Side-chain swaps in a nanobody directed at a Clostridium bacteriophage head-tail adaptor

Target, the head-tail adaptor (possibly one domain of it): MFSYFYNKEVYTITKTKVKNDLGQLVESYSKDKSFKADIQSLTEKSMTRTWGRNLEATLEMYTDIALKVDDIVLYNNETYVIEARVNWDSYSIYALKECDINVTK

Starting nanobody: QVQLQESGGGLVQAGGSLRLSCAASGSIFSTNNAGWYRQAPGKEREFVAAILKGGYLPYADSVKGRFTISRDNAKNTVYLQMNSLKPEDTAVYYCAVWKGWFSPIDYWGQGTQVTVSS

A model of the two together, with the target as the first chain:
Amino acid sequence: MFSYFYNKEVYTITKTKVKNDLGQLVESYSKDKSFKADIQSLTEKSMTRTWGRNLEATLEMYTDIALKVDDIVLYNNETYVIEARVNWDSYSIYALKECDINVTK
Amino acid sequence: QVQLQESGGGLVQAGGSLRLSCAASGSIFSTNNAGWYRQAPGKEREFVAAILKGGYLPYADSVKGRFTISRDNAKNTVYLQMNSLKPEDTAVYYCAVWKGWFSPIDYWGQGTQVTVSS
């Protein structure tokens, strides 16, 4: 039997440049890979214990997938930017801040 | 060989509380993940709660807000505080130890019976 406590589906978001109707290069955002994670509300207690500072993030994400600050993910049809991370031996904790980005397919 | 021994199970009325303990024969909890699983008759064993290295505490949705996992490394013991117990919580509760994020369970306890009467 495997350990199993993460079941939220999350997508990574890829930023590319595409031409608009005027022939200008603009940024485009699309879903890339999916992965499983656990996601919990960022609480006052976790703000102190995990982060040690105030963040604008509203969620914490737990996964073994390697991501960077400023990467964008899609969860539950909402986009989030990674504001901060803490790495442990076998997993990382990510602070997620909502952002308004139009994701294409 | 590492041995895990659960205790604290028993019969309790709905709404009551129990505290389970899992004692280890060595300092296994300071370097590993630990957790609780349960198995009701005729069902598959299911995840209840865990305490991971780094302090992450996942809970199954069915027990969130009612159960609290904790660890005392000096006593080589992991606890499960179970409050507001429901008949649906009736099961054999197993202590488990493992490494990593997604990996097989390395060690299981023998189990302790919890029975919640209506």
């Amino acid at each position: 039997m495997f350990s199993y406590f993460y079941n939220k589906e999350v997508y990574t978001i890829t930023k590319t440049k595409v031409k608009n109707d005027l022939g200008q290069l603009v940024e485009s955002y699309s879903k890339d890979k999916s992965f499983k994670a656990d996601i919990q509300s960022l609480t006052e207690k976790s703000m102190t214990r995990t982060w040690g500072r105030n963040l604008e993030a509203t969620l914490e994400m737990y996964t073994d997938i390697a991501l960077k600050v400023d990467d964008i993910v899609l969860y539950n049809n909402e986009t989030y930017v990674i504001e901060a991370r803490v790495n442990w031996d076998s997993y990382s904790i990510y602070a997620l801040k909502e952002c308004d980005i139009n994701v294409t397919k | 060989q590492v041995q895990l021994q659960e205790s604290g199970g028993g019969l309790v009325q709905a709404g009551g509380s129990l505290r389970l303990s899992c004692a280890a024969s060595g300092s296994i909890f300071s370097t590993n993940n630990a957790g609780w699983y349960r198995q009701a008759p005729g069902k598959e064993r299911e995840f209840v709660a865990a305490i991971l290295k780094g302090g992450y505490l996942p809970y199954a949705d069915s027990v969130k807000g009612r159960f609290t996992i904790s660890r005392d490394n000096a006593k080589n013991t992991v606890y499960l505080q179970m409050n507001s117990l429901k008949p649906e919580d009736t099961a054999v509760y197993y202590c488990a130890v493992w490494k990593g994020w997604f990996s097989p369970i390395d060690y299981w306890g023998q189990g302790t019976q919890v029975t919640v009467s209506s």

The starting site comprised the target's N-terminal segment, its strand residues Asp38, Tyr62 and Thr63, and loops bearing Asp64 and Asp89 to Tyr91. The nanobody's framework and CDR3 lay along the N-terminal segment, with Trp101 reaching into both loops, while CDR2 covered target Phe5, Asp38 and Tyr91. Numbering is sequential along each chain and follows no antibody scheme. All structures and effects on binding were computed from a model of the interface, and none was measured. Each step was compared with the parent, the best design up to that point.

The first step, L52Y/G54D/F102R, was predicted to be damaging. In the parent, Leu52 of CDR2 rested on target Phe5 and Tyr91, Gly54 grazed target Trp88 and Tyr91, and Phe102 of CDR3 lay against target Phe2 and Tyr6. The variant could not be placed reliably. Introducing two charges beside aromatic surfaces may have been costly, but no single swap could be blamed.

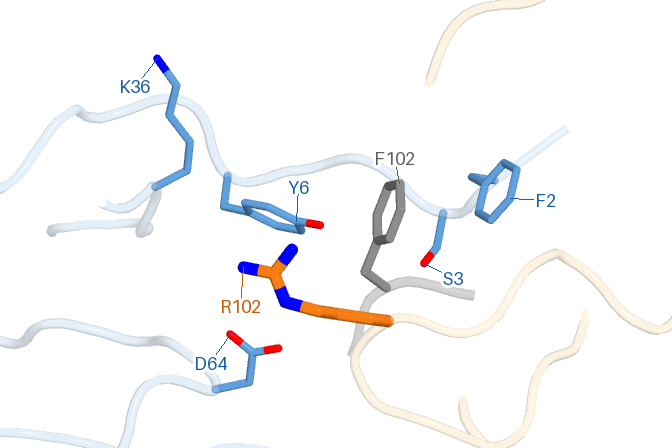
F102R, laid onto the parent's pose near target Phe2, Tyr6 and Asp64, with the old side chain gray, the new one orange and target residues blue. Throughout, dashed lines are the polar contacts of just the one model drawn; the text goes by what most predictions agree on, which may be fewer bonds.

Y56R, in CDR2, was also predicted to be damaging. Tyr56 had contacted target Phe5, Asp38, Tyr62 and Tyr91 and formed a hydrogen bond with Asp38. Arginine could in principle pair with that aspartate, yet no dependable binding mode emerged. A flexible, charged chain was probably a poor substitute for a flat ring among aromatic neighbors.

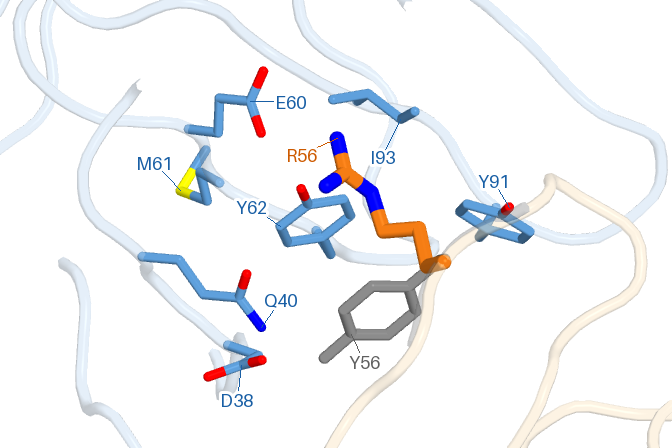
Y56R, laid onto the parent's pose, with target Asp38, Gln40, Tyr62 and Tyr91.

For G55R/P58Y/G100L, the predicted effect was damaging. The nanobody's Gly55 and Gly100 had only brushed target Tyr91 and Ser90, respectively, and its Pro58 had sat on target Phe5. The variant's position was uncertain. Glycine permits backbone angles that other residues resist, so replacing two may have distorted the loops, although the swaps were not separated.

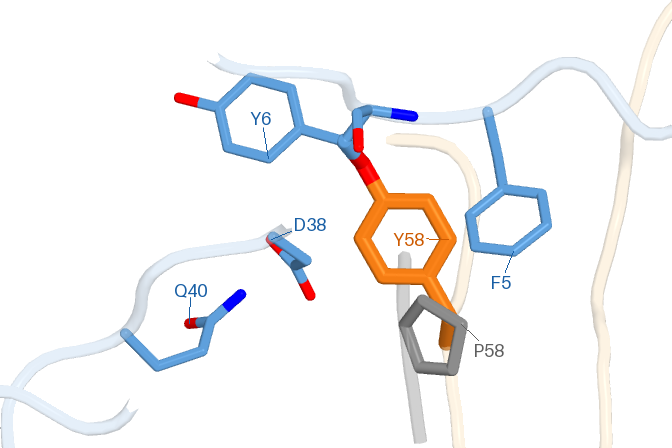
P58Y beside target Phe5, Tyr6, Asp38 and Gln40.

The combination Y56H/W98G/F102V was predicted to be damaging, and it gave no well-defined complex. It shrank three aromatic residues at once: Tyr56, Phe102 and Trp98 of CDR3, which had hydrogen-bonded to target Ser3 and leaned on Ser3 and Phe5. The combined loss of ring surface was a plausible cause.

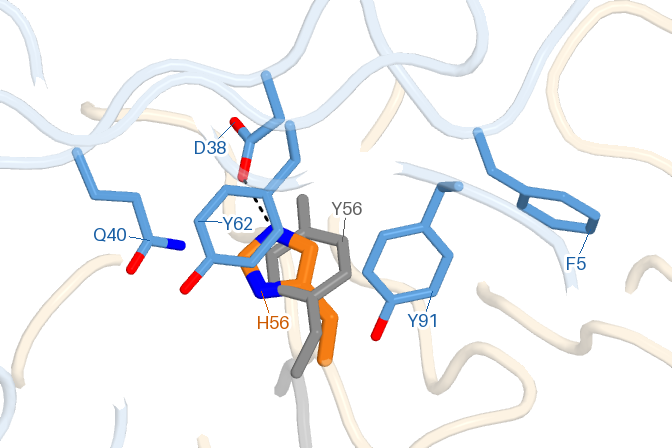
Y56H with target Phe5, Asp38, Tyr62 and Tyr91.

L52F was predicted to be advantageous and became the parent. Phe52 met the same target residues as leucine had, Phe5 and Tyr91, and its ring probably fitted this aromatic pair better. New hydrogen bonds joined nanobody Tyr56 to the backbone of target Phe5, the Leu57 backbone to target Gln40, and the Trp101 backbone to target Ser90. In exchange, Trp98 stopped packing on target Ser3 and Phe5, and Trp101 lost its backbone bond to Ser3.

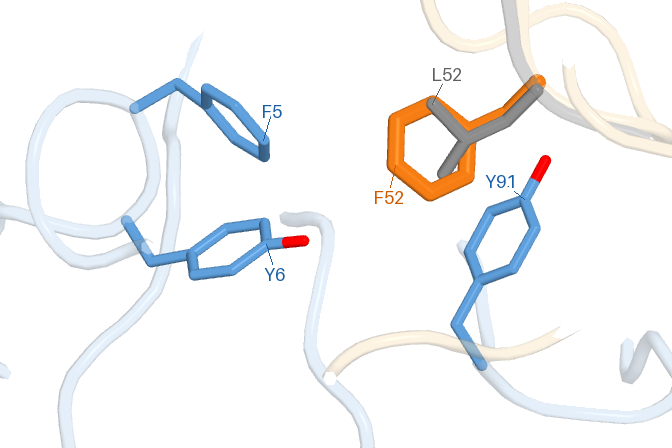
L52F next to target Phe5, Tyr6 and Tyr91.

S103N, in CDR3, was predicted to be tolerated, with no appreciable change. Ser103 made only glancing contact with target Phe2 in this parent, whereas the larger asparagine rested against it. The added contact apparently counted for little, and serine was retained.

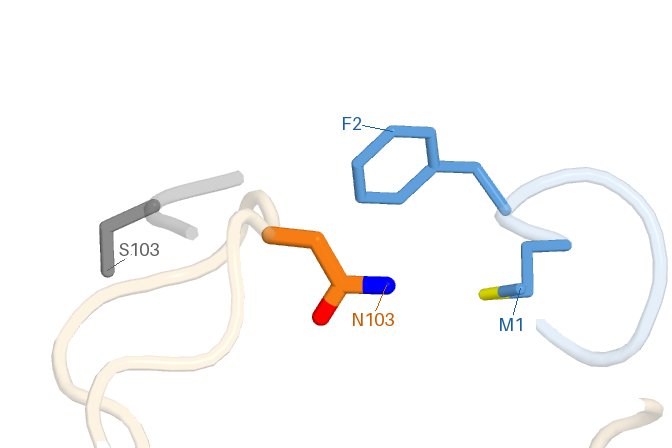
S103N near target Met1 and Phe2.

At the next step, F102H, the prediction was advantageous. Phe102 had lain against target Phe2, Tyr6 and Asp64. His102 gave up the Phe2 contact, stayed on Tyr6 and formed hydrogen bonds with both Tyr6 and Asp64. In this pose, a ring with polar nitrogens appeared to suit the neighboring hydroxyl and carboxylate. The swap was carried forward alongside L52F.

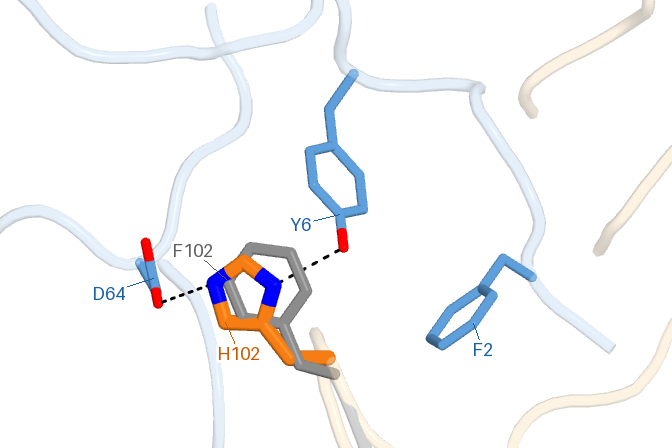
F102H with target Phe2, Tyr6 and Asp64.

G55P/Y56R/G100S was predicted to be severely damaging. It removed the nanobody's Tyr56, with its hydrogen bonds to target Asp38 and the Phe5 backbone, and replaced two glycines at the edge of the contact. No credible pose was found. Y56R had already been unfavorable alone and probably contributed, while proline may have constrained the CDR2 turn.

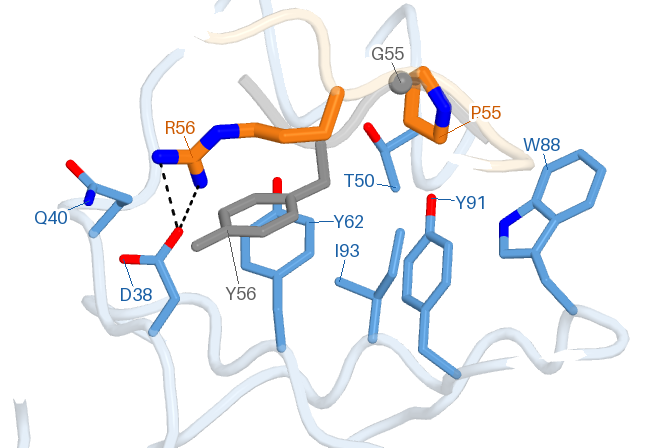
Y56R and G55P with target Asp38, Tyr62, Trp88 and Tyr91.

Y56S alone was likewise predicted to be severely damaging, leaving the nanobody without a settled position. Serine preserved a hydroxyl but lacked the ring that had covered target Asp38, Tyr62 and Tyr91, and was probably too short for the same hydrogen bonds. Together with the arginine result, this suggested that the site needed tyrosine's shape and reach.

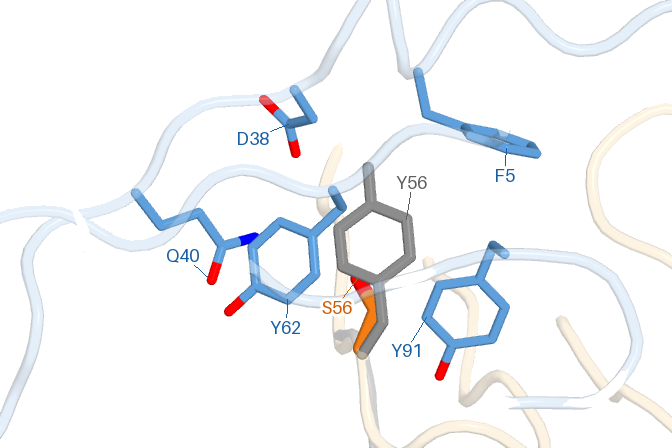
Y56S, laid onto the parent's pose, with target Phe5, Asp38, Tyr62 and Tyr91.

P58R was predicted to be tolerated, leaving the design about level with the parent. Where proline had rested on target Phe5, Arg58 formed a salt bridge with target Asp38 and lay along Gln40. The pose shifted: nanobody Tyr56 left Asp38 and the Phe5 backbone, instead hydrogen-bonding to target Thr50 and settling on Trp88 and Ile93. Gains and losses seemed to cancel, and the swap was not adopted at this step.

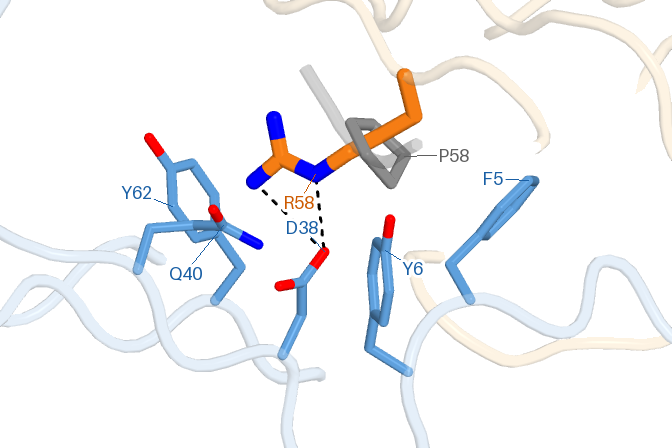
P58R with target Phe5, Asp38 and Gln40.

The prediction for P58R/K99R/H102F was advantageous, and this variant became the parent. Arg58 again exchanged proline's contact with target Phe5 for Asp38 and Gln40. In CDR3, Lys99 had only skimmed target Ser90, whereas Arg99 made a backbone hydrogen bond to it. The restored Phe102 abandoned histidine's contacts with target Tyr6, lay against target Asn7, Lys36, Ala37 and Asp38, and made a backbone hydrogen bond to Asp64.

The pose shifted here too. Nanobody Tyr37, Gly54 and Gly55 gained hydrogen bonds involving backbone atoms with target Phe2, Tyr91 and Arg49, respectively. Nanobody Lys53 lost its bond to Tyr91, and Tyr56 lost those to Phe5 and Asp38. P58R alone had been neutral, so the benefit appeared to need one or both CDR3 swaps, which were not isolated. The ring preferred at position 102 may have depended on the pose.

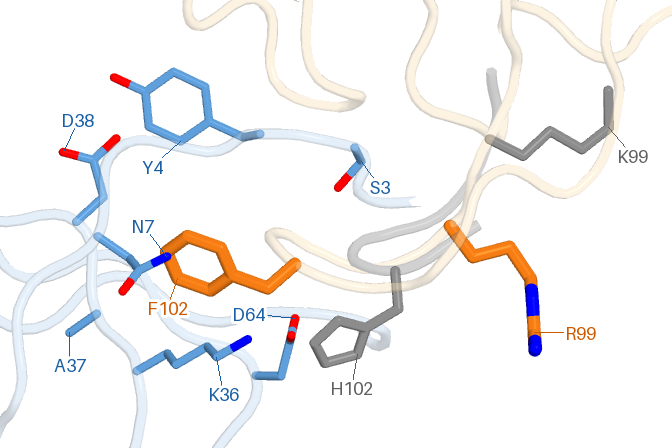
H102F and K99R with target Asn7, Lys36, Ala37, Asp38 and Asp64.

G100H/F102N/I105W, all in CDR3, was predicted to be severely damaging. Gly100 had lightly touched target Asp64 and Ser90, and Ile105 had just reached target Phe2. Both gained bulk, while Phe102 lost the ring that covered target Lys36 to Asp38. The variant could not be positioned with confidence, so its contacts offered no explanation.

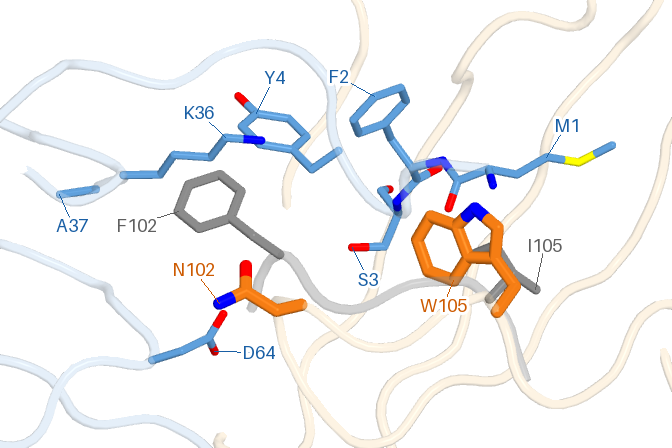
F102N and I105W, laid onto the parent's pose, with target Phe2, Lys36, Ala37 and Asp64.

A severely damaging effect was also predicted for G55S/G100R/P104V, which had no reliable pose. The backbone of nanobody Gly55 had hydrogen-bonded to target Arg49, Gly100 had been marginal, and Pro104 had made no consistent target contact. Because all three residues strongly influence backbone geometry, altered loop shape was a possible cause.

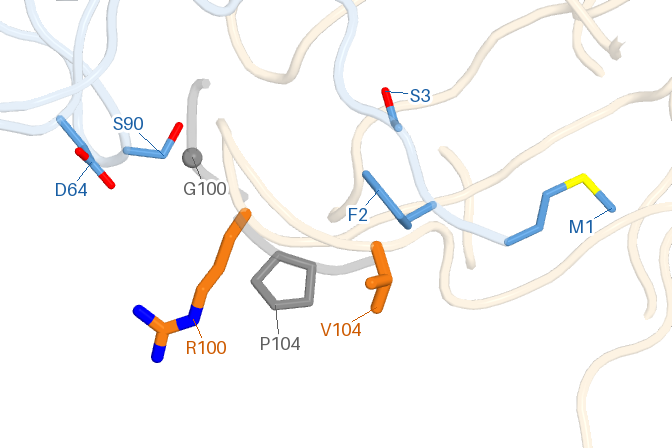
G100R and P104V near target Phe2, Asp64 and Ser90.

Y56R/R58P/G100S was predicted to be severely damaging. By now nanobody Tyr56 lay against target Arg49, Tyr62, Trp88 and Ile93 and hydrogen-bonded to Thr50. This step removed it, the Arg58 salt bridge to target Asp38, and Gly100, and no convincing complex formed in the model. An arginine at 56 might also have been repelled by target Arg49, although its contribution was not isolated here.

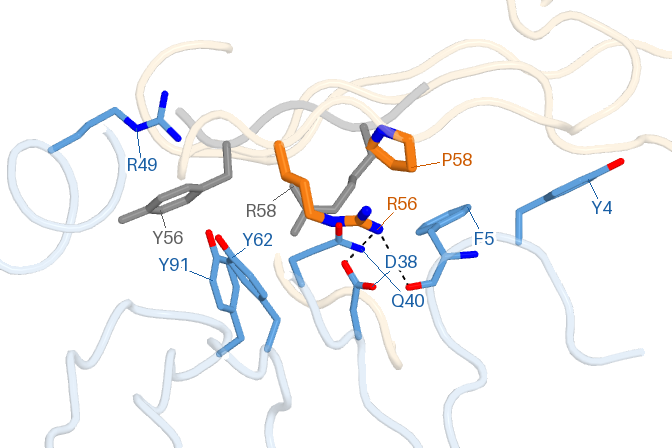
Y56R and R58P with target Asp38, Gln40, Arg49 and Tyr62.

With G100L/F102I/S103R, the predicted effect was again severely damaging. Leu100 pressed on target Asp64, which glycine had only grazed, and Arg103 lay on target Tyr6, where serine had merely brushed Asp64. Ile102 kept target Lys36, Ala37 and the backbone bond to Asp64 but lost Asn7 and Asp38. Elsewhere, nanobody Tyr37, Phe52 and Trp108 lost contacts with target Phe2, Tyr91 and Met1, respectively. The local gains apparently came at the expense of the wider fit.

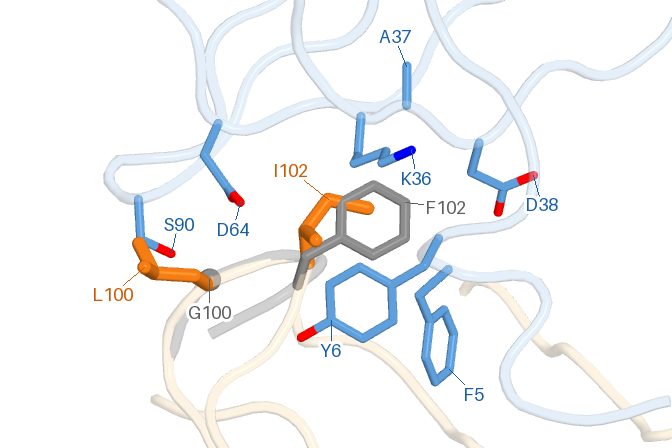
F102I and G100L with target Lys36, Ala37, Asp64 and Ser90.

G100D by itself was predicted to be severely damaging, and the pose became indeterminate. The swap put a carboxylate where the nanobody's glycine had skirted target Asp64 and Ser90. Repulsion from Asp64 was possible, but every variant with leucine, serine, histidine or arginine here had also fared worse, albeit alongside other swaps. A need for glycine's small size or backbone freedom would fit all of these results.

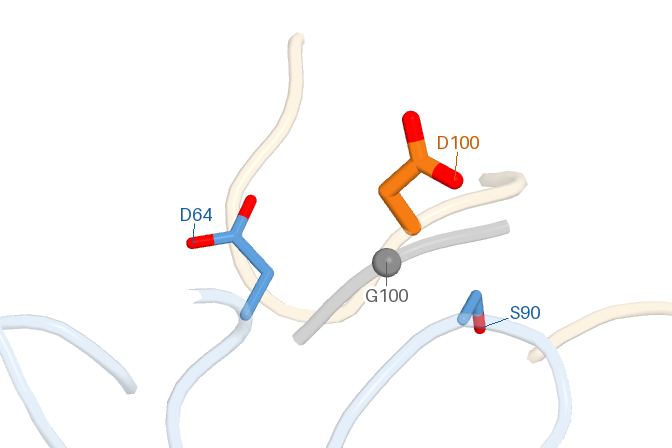
G100D beside target Asp64 and Ser90.

The best design overall came from the eleventh step and differed from the start by L52F/P58R/K99R, position 102 having returned to phenylalanine. It was predicted to be far better than the starting nanobody, with moderate confidence in the modelled interface.

Final nanobody: QVQLQESGGGLVQAGGSLRLSCAASGSIFSTNNAGWYRQAPGKEREFVAAIFKGGYLRYADSVKGRFTISRDNAKNTVYLQMNSLKPEDTAVYYCAVWRGWFSPIDYWGQGTQVTVSS

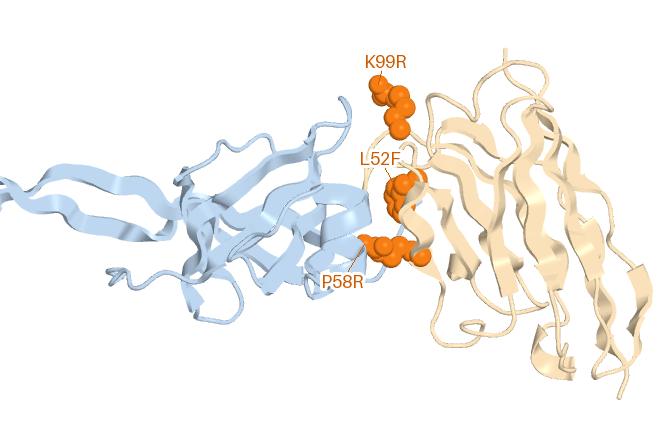
The final complex, with the target pale blue, the nanobody pale orange and side chains that differ from the start as orange spheres.

For this target, the predictions favored a binder with aromatic side chains at the center of the contact. These were Phe52 against target Tyr91, Tyr56 among target Arg49, Tyr62, Trp88 and Ile93, and Phe102 along target Lys36 to Asp38, although histidine was preferred at 102 in the earlier pose. Trp101, never swapped, spanned target Asp38, Tyr62, Thr63 and Tyr91. Basic residues met the target's aspartates, Lys53 pairing with Asp89 and Arg58 with Asp38, but Arg58 and Arg99 were favored only as part of a combination. Framework Tyr37, Phe47 and Trp108 held the target's N-terminal segment.

The predictions argued most clearly against replacing the nanobody's Tyr56 with arginine or serine, or its Gly100 with aspartate. On weaker evidence from combined swaps, they also favored keeping glycine at 54 and 55, whose backbones bonded to target Arg49, avoiding any side chain at 100, and retaining a ring at 102.